# Fitting a minibinder to a Brevibacterium AhpC/TSA family protein

This site on an AhpC/TSA family protein from Brevibacterium mixes aromatic rings, small side chains and charged groups across loops and helices. A binder has to cover the oily surfaces without crowding them or stranding a polar group. The structures and binding effects described here all come from computation, not from experiment.

Target sequence: MSERTLPDLMLPAHTGEDVPLLREAGSGGVLLVFVPYAFTPVCADELVELVALAGAFRSRGIAPLIVSCDTKYTLRAWAVAELGDEWDRVPLLSDFWPHGALSRACGVFDARRGGPHRTALLADASGSVLDEETADFGTPRDLGRFVR

Starting binder, 90 residues: GSEEVFAAFMKDHKEFAKQEAKALVKFYEERVPKMKDPKAEKILKKLKKVKDKDLKKKVSLVVQLNKLRYKYYLEEEEEEEEEEEEEEEQ

A model of the two together, with the target as the first chain:
């Protein structure tokens, strides 16, 4: 059985840059935080939480990333609204086109809602998935567990 | 500040790519009617009329739709939990 690894995909970020996932994972790993929709209460709290934890993740060589099936334009508006001057502190990746390409490849796409499950995936420098946690829809997550 | 950064972003990205614009409308057309929510239907009708060049208005309508969809799916999740608990008691 092949182990689960991050796909060789490039996603547009809310900053306007295209982000190759395997490159982000190459230094010390990556945490992919999948959120169902921008501009919703629990997801907004998680965005703020992840930004607050970003230094801790980066001190361990882990790149924190948020992924949703929103367009990059909606993600940019969301980051500005929630984070103000820190809007670009953490990349927000658009998995909108082709729709859910990353979420589907990772096995975390919820076809009924048309977006990812509330899954966080931790992957190492090679892109191999080391850990994951999925929370119920509308239920807060403890993202800090991945830095303890 | 942050409004200036958003405005600069919107100036540099003048329109959706045609494929993305079609996919956006199709996504909501497939899902909004199932909600049986007249407010969501009205917003979808507005979204279908927005020019691809009017990125700011498209984003605003999408945000409104997603807030309604979030509430809709959250209520569905709560209903499923209540039904499962009821079945276990029988």
């Amino acid at each position: 059985m092949s182990e689960r690894t991050l796909p060789d995909l490039m996603l547009p970020a809310h900053t306007g840059e295209d982000v190759p996932l395997l490159r982000e994972a190459g230094s010390g790993g990556v945490l992919l935080v999948f959120v169902p929709y921008a501009f919703t209460p629990v997801c907004a709290d998680e965005l703020v939480e992840l930004v607050a934890l970003a230094g801790a993740f980066r001190s361990r060589g882990i790149a924190p990333l948020i992924v949703s099936c929103d367009t990059k334009y909606t993600l940019r508006a969301w980051a500005v609204a929630e984070l103000g001057d820190e809007w670009d502190r953490v990349p927000l990746l658009s998995d909108f086109w082709p729709h859910g390409a990353l979420s589907r490849a990772c096995g975390v796409f919820d076809a009924r809602r048309g977006g990812p499950h509330r899954t966080a995936l931790l992957a190492d420098a090679s892109g191999s998935v080391l850990d994951e946690e999925t929370a119920d829809f509308g239920t807060p997550r403890d993202l800090g567990r991945f830095v303890r | 500040g942050s409004e200036e950064v958003f405005a600069a972003f919107m100036k540099d990205h003048k329109e959706f790519a045609k494929q993305e614009a079609k996919a956006l409308v199709k996504f909501y057309e497939e899902r909004v009617p199932k909600m049986k929510d007249p407010k969501a239907e009205k917003i979808l009708k507005k979204l279908k009329k927005v020019k691809d060049k009017d990125l700011k208005k498209k984003v605003s309508l999408v945000v409104q739709l997603n807030k309604l969809r979030y509430k809709y799916y959250l209520e569905e999740e709560e209903e499923e939990e209540e039904e499962e608990e009821e079945e276990e008691e029988q």

Each trial makes replacements in the best binder so far, called the parent. Residues belong to the binder unless marked as the target's.

## Helix 1 and the face of helix 4

Trial 1. Hypothetically, would Asp12 to Val, His13 to Phe, Phe16 to Met and Val63 to Ala make binding worse or better?

Result: Better, as predicted, and this becomes the parent. On helix 1, position 13 shifts from the target's Tyr73 to its Gly16, while Val12, like the aspartate, makes no lasting contact. In the following loop, flexible Met16 reaches the target's Tyr73, which Phe16 did not, and Glu20 gains a hydrogen bond to that tyrosine. Ala63 on helix 4 keeps contact with the target's Phe39. Fuller coverage of the tyrosine may help, but no replacement can be credited alone.

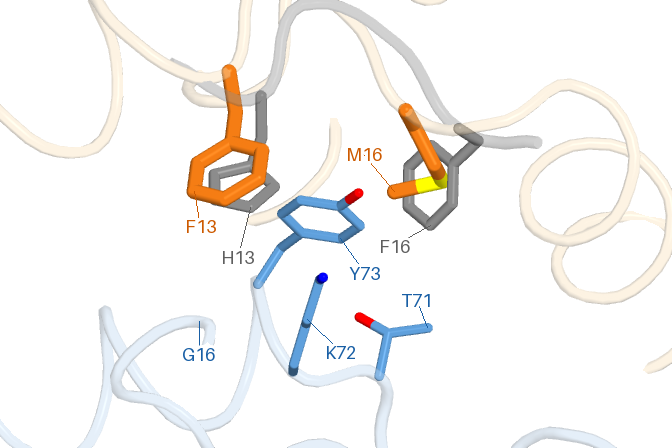
His13 to Phe and Phe16 to Met near the target's Gly16 and Tyr73, with old side chains gray, new ones orange and target residues blue. Here and below, any dashes link polar atoms that lie close in one sampled model; a bond that most other predictions lack is treated as absent in the text.

Trial 2. Is the variant with Glu20 to Asn, Val59 to Ile, Tyr73 to Val and Glu77 to Gln predicted to bind more strongly?

Result: No, it appears far weaker, with no reliable pose. In the parent, Glu20 and Val59 touch the target's Tyr73, while the binder's own Tyr73 lies against the target's Tyr37, Arg113 and Phe137. Valine probably cannot span that patch, and neutral glutamine cannot keep Glu77's salt bridge to the target's Arg113.

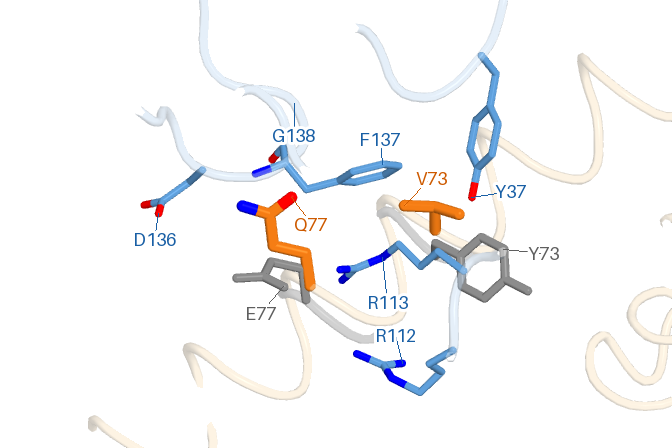
Tyr73 to Val and Glu77 to Gln, overlaid on the parent's pose by the target's Tyr37, Arg113 and Phe137.

Trial 3. Which predicted label fits Val62 to Tyr with Ala63 to Phe: beneficial, detrimental or neutral?

Result: Detrimental, severely so, leaving the binder's placement uncertain. In the parent, these small helix 4 residues rest against the target's Thr74 and Phe39, respectively. Aromatic rings may simply be too bulky there.

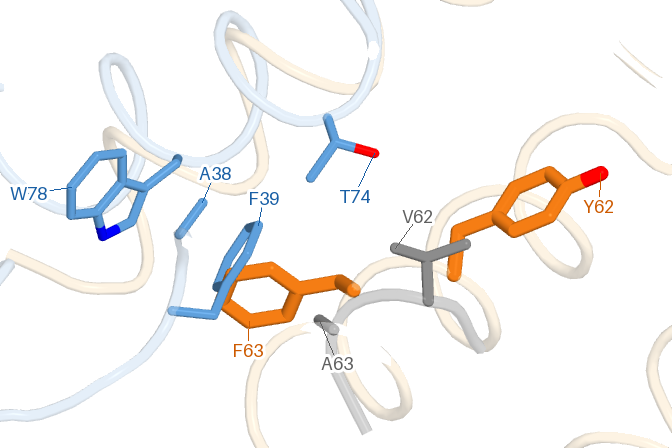
Val62 to Tyr and Ala63 to Phe, overlaid on the parent's pose by the target's Phe39 and Thr74.

## Helices 2 and 4 against the target's loops

Trial 4. What consequence do Leu24 to Ala, Leu74 to Met, Glu77 to Asp and Glu80 to Arg have for binding?

Result: Predicted binding becomes far weaker, and no dependable pose emerges. The parent's Leu24, on helix 2, covers the target's Phe96, and Leu74 covers its Phe137. Glu77 and Glu80 pair with the target's Arg113 and Arg112. Alanine offers less oily surface, aspartate has less reach, and Arg80 could turn attraction into repulsion.

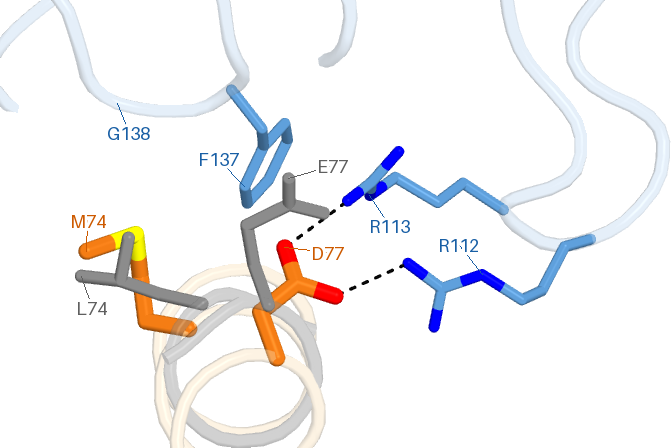
Glu77 to Asp and Leu74 to Met near the target's Arg113 and Phe137.

Trial 5. With Val5 to Phe, Leu24 to His, Phe27 to Asn and Tyr70 to Asp, is binding increased, decreased or unchanged?

Result: Greatly decreased in the prediction, without a trustworthy pose. Val5 has no lasting contact in the parent, but Leu24 meets the target's Phe96, Phe27 its His99 and Gly114, and Tyr70 its Tyr37, Thr40, Pro41 and Phe137. Polar replacements probably suit these packing roles poorly, especially aspartate, which is costly to bury.

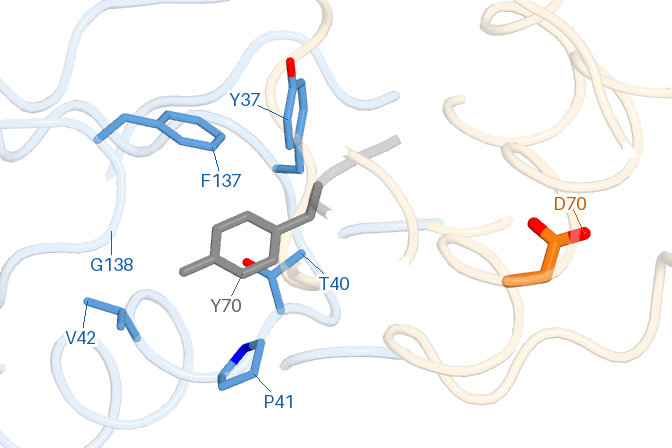
Tyr70 to Asp, overlaid on the parent's pose by the target's Tyr37, Pro41 and Phe137.

Trial 6. Suppose Ser2 to Asn, Leu55 to His, Tyr70 to Ile and Leu74 to Phe were introduced. What would happen to binding?

Result: It is predicted to weaken sharply, with the pose unresolved. The parent's Ser2 only grazes the target's Val80, while Leu55 lies on its Tyr73. Tyr70 and Leu74 share the target's Phe137. Their replacements are hydrophobic, so shape may be the trouble, though polar His55 could also contribute.

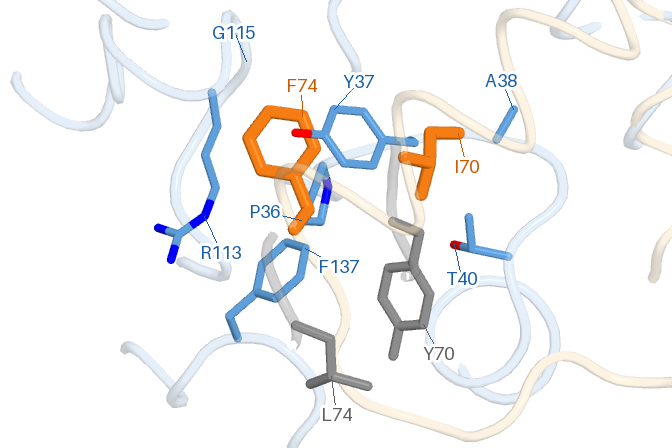
Tyr70 to Ile and Leu74 to Phe, overlaid on the parent's pose by the target's Tyr37 and Phe137.

## Around the target's Tyr73 and Phe39

Trial 7. Hypothetically, would Phe13 to Leu and Glu15 to Lys make binding worse or better?

Result: Neither, by prediction, so the parent stays. Leu13 leans on the target's Tyr73 instead of its Gly16, and Phe6 loses the target's Ala77. Loop position 15 only brushes the tyrosine with either charge. This edge seems to tolerate a different hydrophobic shape and a charge reversal.

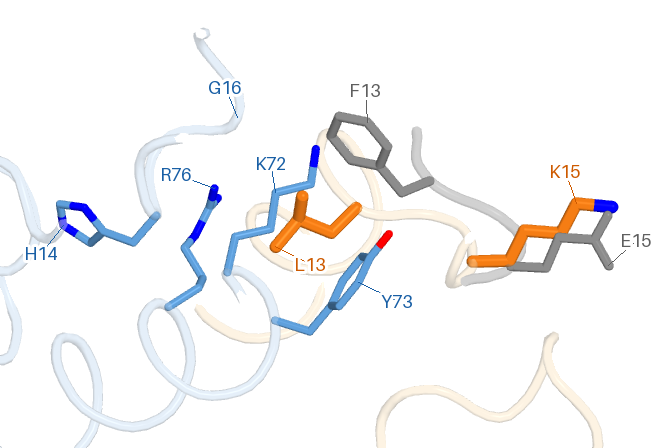
Phe13 to Leu and Glu15 to Lys near the target's Gly16 and Tyr73.

Trial 8. Is the variant with Ala63 to Gly, Asn66 to Asp, Tyr70 to Phe and Glu77 to Gln predicted to bind more strongly?

Result: No, it appears much weaker and cannot be placed reliably. The parent's Asn66 hydrogen-bonds to the target's Asp70 and Ala38 backbone. Aspartate lacks the amide donor and would face a like charge. Glycine may also loosen helix 4 beside the target's Phe39, while Phe70 drops a hydroxyl and Gln77 forfeits the salt bridge.

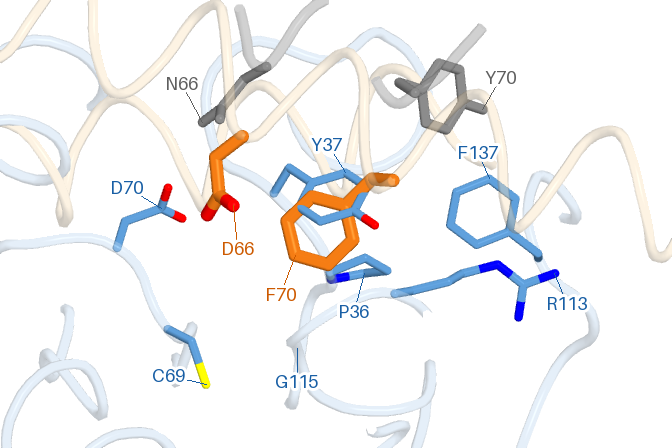
Tyr70 to Phe and Asn66 to Asp, overlaid on the parent's pose by the target's Tyr37 and Asp70.

Trial 9. Which predicted label fits Phe9 to Leu, Glu20 to Asp, Phe27 to Met and Lys67 to Leu: beneficial, detrimental or neutral?

Result: Strongly detrimental, with no credible pose. In the parent, Phe9 rests on the target's Arg76, Phe27 on its His99 and Gly114, and Lys67 on its Phe39. Shorter Asp20 might miss the hydrogen bond to the target's Tyr73, but the contacts single out no cause.

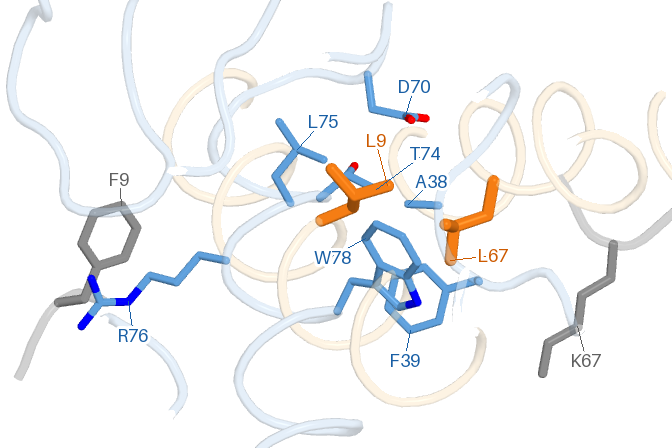
Phe9 to Leu and Lys67 to Leu, overlaid on the parent's pose by the target's Arg76 and Phe39.

Trial 10. What consequence do Phe9 to Asp, Met16 to Gln, Val62 to Leu and Ala63 to Met have for binding?

Result: Modelled binding becomes much weaker, and the pose is uncertain. Asp9 could in principle pair with the target's Arg76, but Gln16 puts a polar group where methionine covers the target's Tyr73. Enlarging positions 62 and 63 may again crowd the target's Thr74 and Phe39.

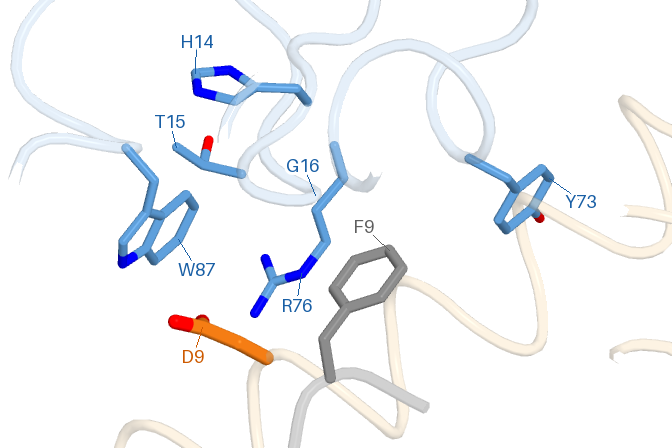
Phe9 to Asp, overlaid on the parent's pose by the target's Tyr73 and Arg76.

Trial 11. With Phe9 to Met, Glu15 to Asp, Leu24 to Ile and Leu55 to Gln, is binding increased, decreased or unchanged?

Result: Decreased, according to the prediction. Met9 loses the target's Arg76, while Ile24 keeps its Phe96 and adds Thr71. Gln55 still touches the target's Tyr73, but Asp15 and Met16 slip off it and Glu20's hydrogen bond disappears. Looser coverage of that ring plausibly contributes.

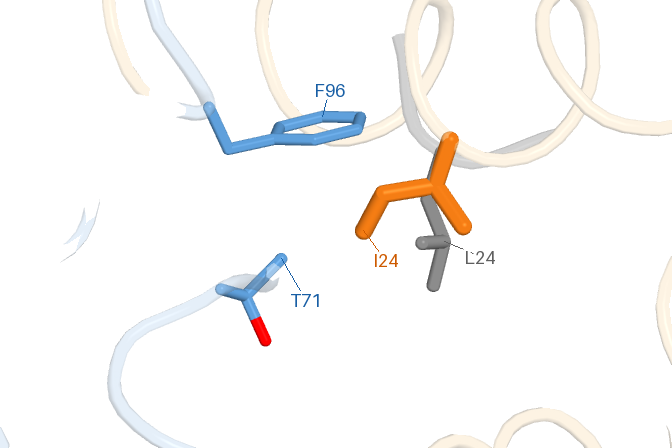
Leu24 to Ile near the target's Thr71 and Phe96.

## Helix 4 and the target's arginine loop

Trial 12. Suppose Lys67 to Val and Glu77 to Phe were introduced. What would happen to binding?

Result: It is expected to weaken greatly, with no convincing pose. Phenylalanine cannot replace Glu77's salt bridge to the target's Arg113. Valine, short and a poor helix former, may miss the target's Phe39, which lysine's long chain reaches.

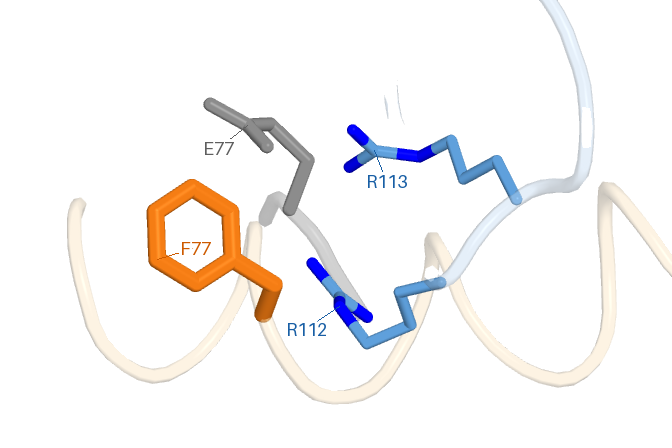
Glu77 to Phe, overlaid on the parent's pose by the target's Arg112 and Arg113.

Trial 13. Hypothetically, would Tyr73 to Leu and Glu81 to Lys make binding worse or better?

Result: Neither, in the computed comparison, and the parent is kept. Leu73 still meets the target's Tyr37, Arg113 and Phe137 but gives up the hydrogen bond to its Arg112 backbone. Lys81 turns a like-charge approach to the target's Asp136 into a salt bridge. Arg69 and Tyr70 stop packing against the target's Tyr37, so gains and losses may cancel.

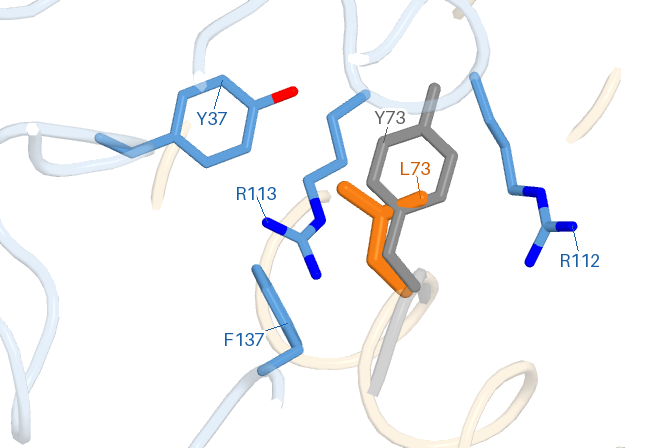
Tyr73 to Leu near the target's Tyr37, Arg112, Arg113 and Phe137.

Trial 14. Is the variant with Leu24 to Phe and Tyr73 to Gln predicted to bind more strongly?

Result: No, it appears far weaker. Phe24 leaves the target's Phe96 for its Thr71, and Phe27 takes up the vacated ring. Gln73 loses the target's Tyr37 and the bond to its Arg112 backbone, and Arg69 no longer hydrogen-bonds to that tyrosine. Position 73 may need a sizeable hydrophobic group, though Phe24 could share the blame.

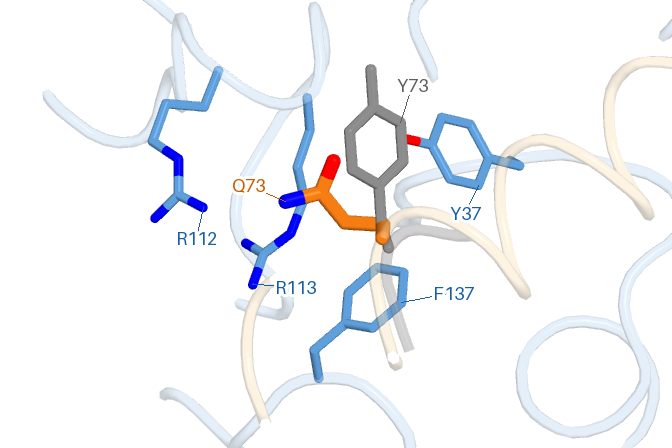
Tyr73 to Gln near the target's Tyr37, Arg113 and Phe137.

## Helix 1 and the neighbouring contacts

Trial 15. Which predicted label fits Phe6 to Ile with Phe9 to Ser: beneficial, detrimental or neutral?

Result: Beneficial, and this becomes the parent. Ile6 keeps the target's Ala77 and Val80 and adds its Ala81. Where Phe9 only rested on the target's Arg76, Ser9 hydrogen-bonds to it, including through backbone. Gln19 also gains a hydrogen bond to the target's Trp97. Together, the smaller side chains may let helix 1 settle more snugly.

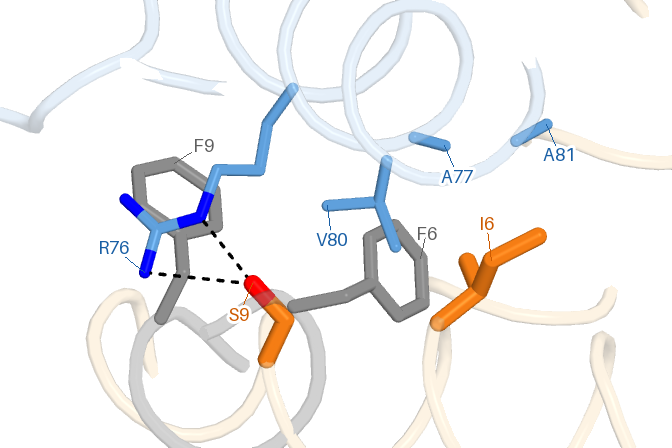
Phe9 to Ser and Phe6 to Ile by the target's Arg76, Ala77, Val80 and Ala81, with the old binder overlaid on the new pose.

Trial 16. What consequence do Val5 to Ile, Ile6 to Phe, Ser9 to Phe and Gln19 to Glu have for binding?

Result: Predicted binding becomes weaker. Positions 5 and 6 lose contact with the target, and Phe9 abandons the target's Arg76 to graze its Gly16 and Asp18. Glu19 only skims the target's Trp97, without the hydrogen bond. This fits the idea that the rings hold helix 1 away, although they do not change alone.

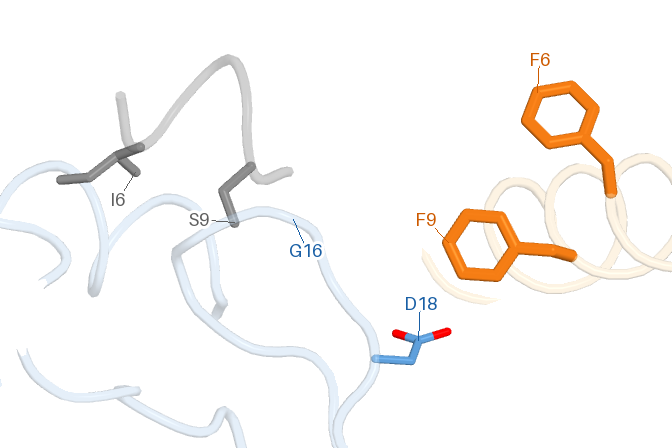
Ser9 to Phe and Ile6 to Phe by the target's Gly16 and Asp18, with the old binder overlaid on the new pose.

Trial 17. With Glu15 to Val, Met16 to Ile, Lys67 to Ser and Glu77 to Trp, is binding increased, decreased or unchanged?

Result: Sharply decreased by prediction, with no settled pose. Trp77 removes the charge that pairs with the target's Arg113, and Ser67 is probably too short for its Phe39. Branched residues at 15 and 16 may also reshape the loop beside the target's Tyr73.

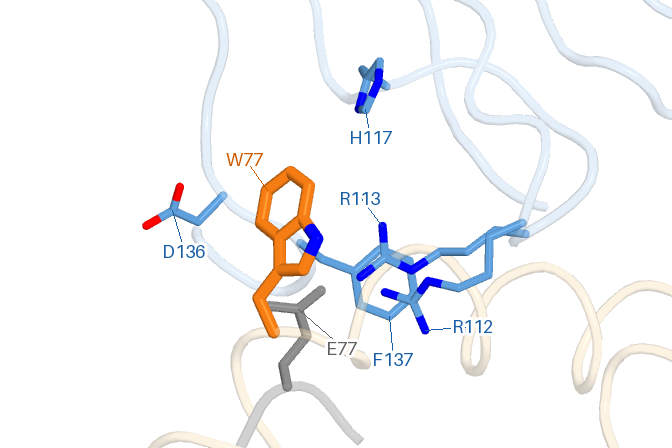
Glu77 to Trp, overlaid on the parent's pose by the target's Arg112 and Arg113.

Trial 18. Suppose Val5 to Leu, Val12 to Thr, Leu24 to Val and Leu74 to Val were introduced. What would happen to binding?

Result: It is predicted to weaken greatly. Val24 and Val74 still touch the target's Phe96 and Phe137. Positions 5 and 12 lose faint contacts with its Val80 and Arg76, and the unchanged Ile6 loses its Ala77, Val80 and Ala81. Helix 1 seems dislodged, though the contacts do not show why.

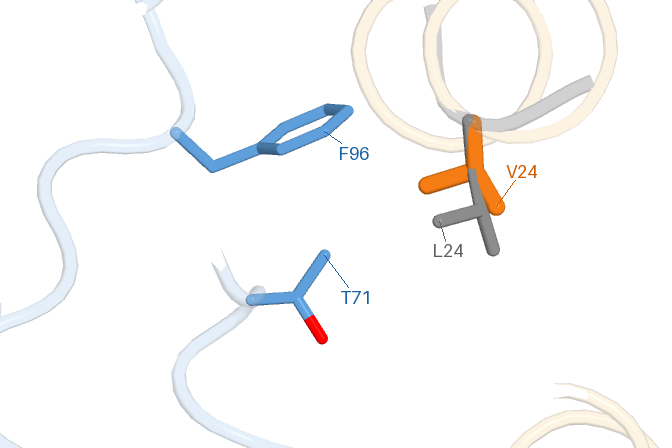
Leu24 to Val near the target's Thr71 and Phe96.

## What the target wants

The best design comes from trial 15 and carries the replacements of trial 1. It is predicted to bind far better than the start, with a confidently modelled interface.

Final binder: GSEEVIAASMKVFKEMAKQEAKALVKFYEERVPKMKDPKAEKILKKLKKVKDKDLKKKVSLVAQLNKLRYKYYLEEEEEEEEEEEEEEEQ

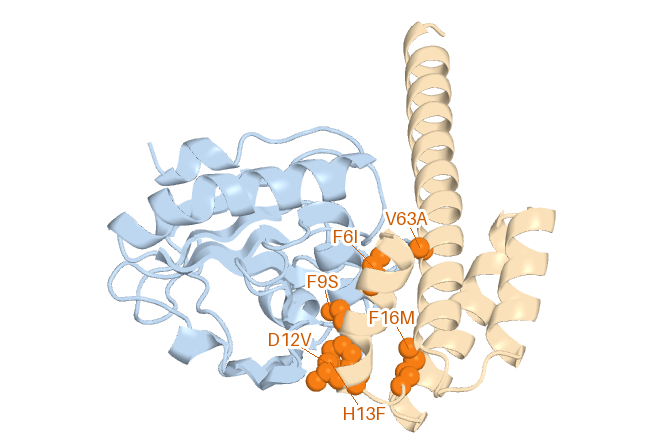
The final complex, with the target pale blue, the binder pale orange and side chains that differ from the start as orange spheres.

Since replacements come in groups, preferences at single positions are inferences. On helix 1, the predictions favor Ile6 with Ser9, compact residues that fit the target's helix from Arg76 to Ala81. They favor surrounding the target's Tyr73 with hydrophobic Met10, Phe13, Met16, Leu55 and Val59, plus a hydrogen bond from Glu20. On helix 2, Gln19, Leu24 and Phe27 cover the target's Trp97, Phe96 and His99.

On helix 4, the predictions favor small residues at 62 and 63, long Lys67 against the target's Phe39, and hydrogen-bond donors at Asn66 and Arg69. Tyr70, Leu74 and tyrosine or possibly leucine at 73 cover the target's Tyr37 and Phe137 patch, while Glu76 and Glu77 pair with its arginines.

The predictions argue against bulk at 62 and 63, phenylalanines at both 6 and 9, polar substitutes at 70 or 73, and giving up Glu77. Matching size and charge to each patch appears to matter more than adding hydrophobic surface.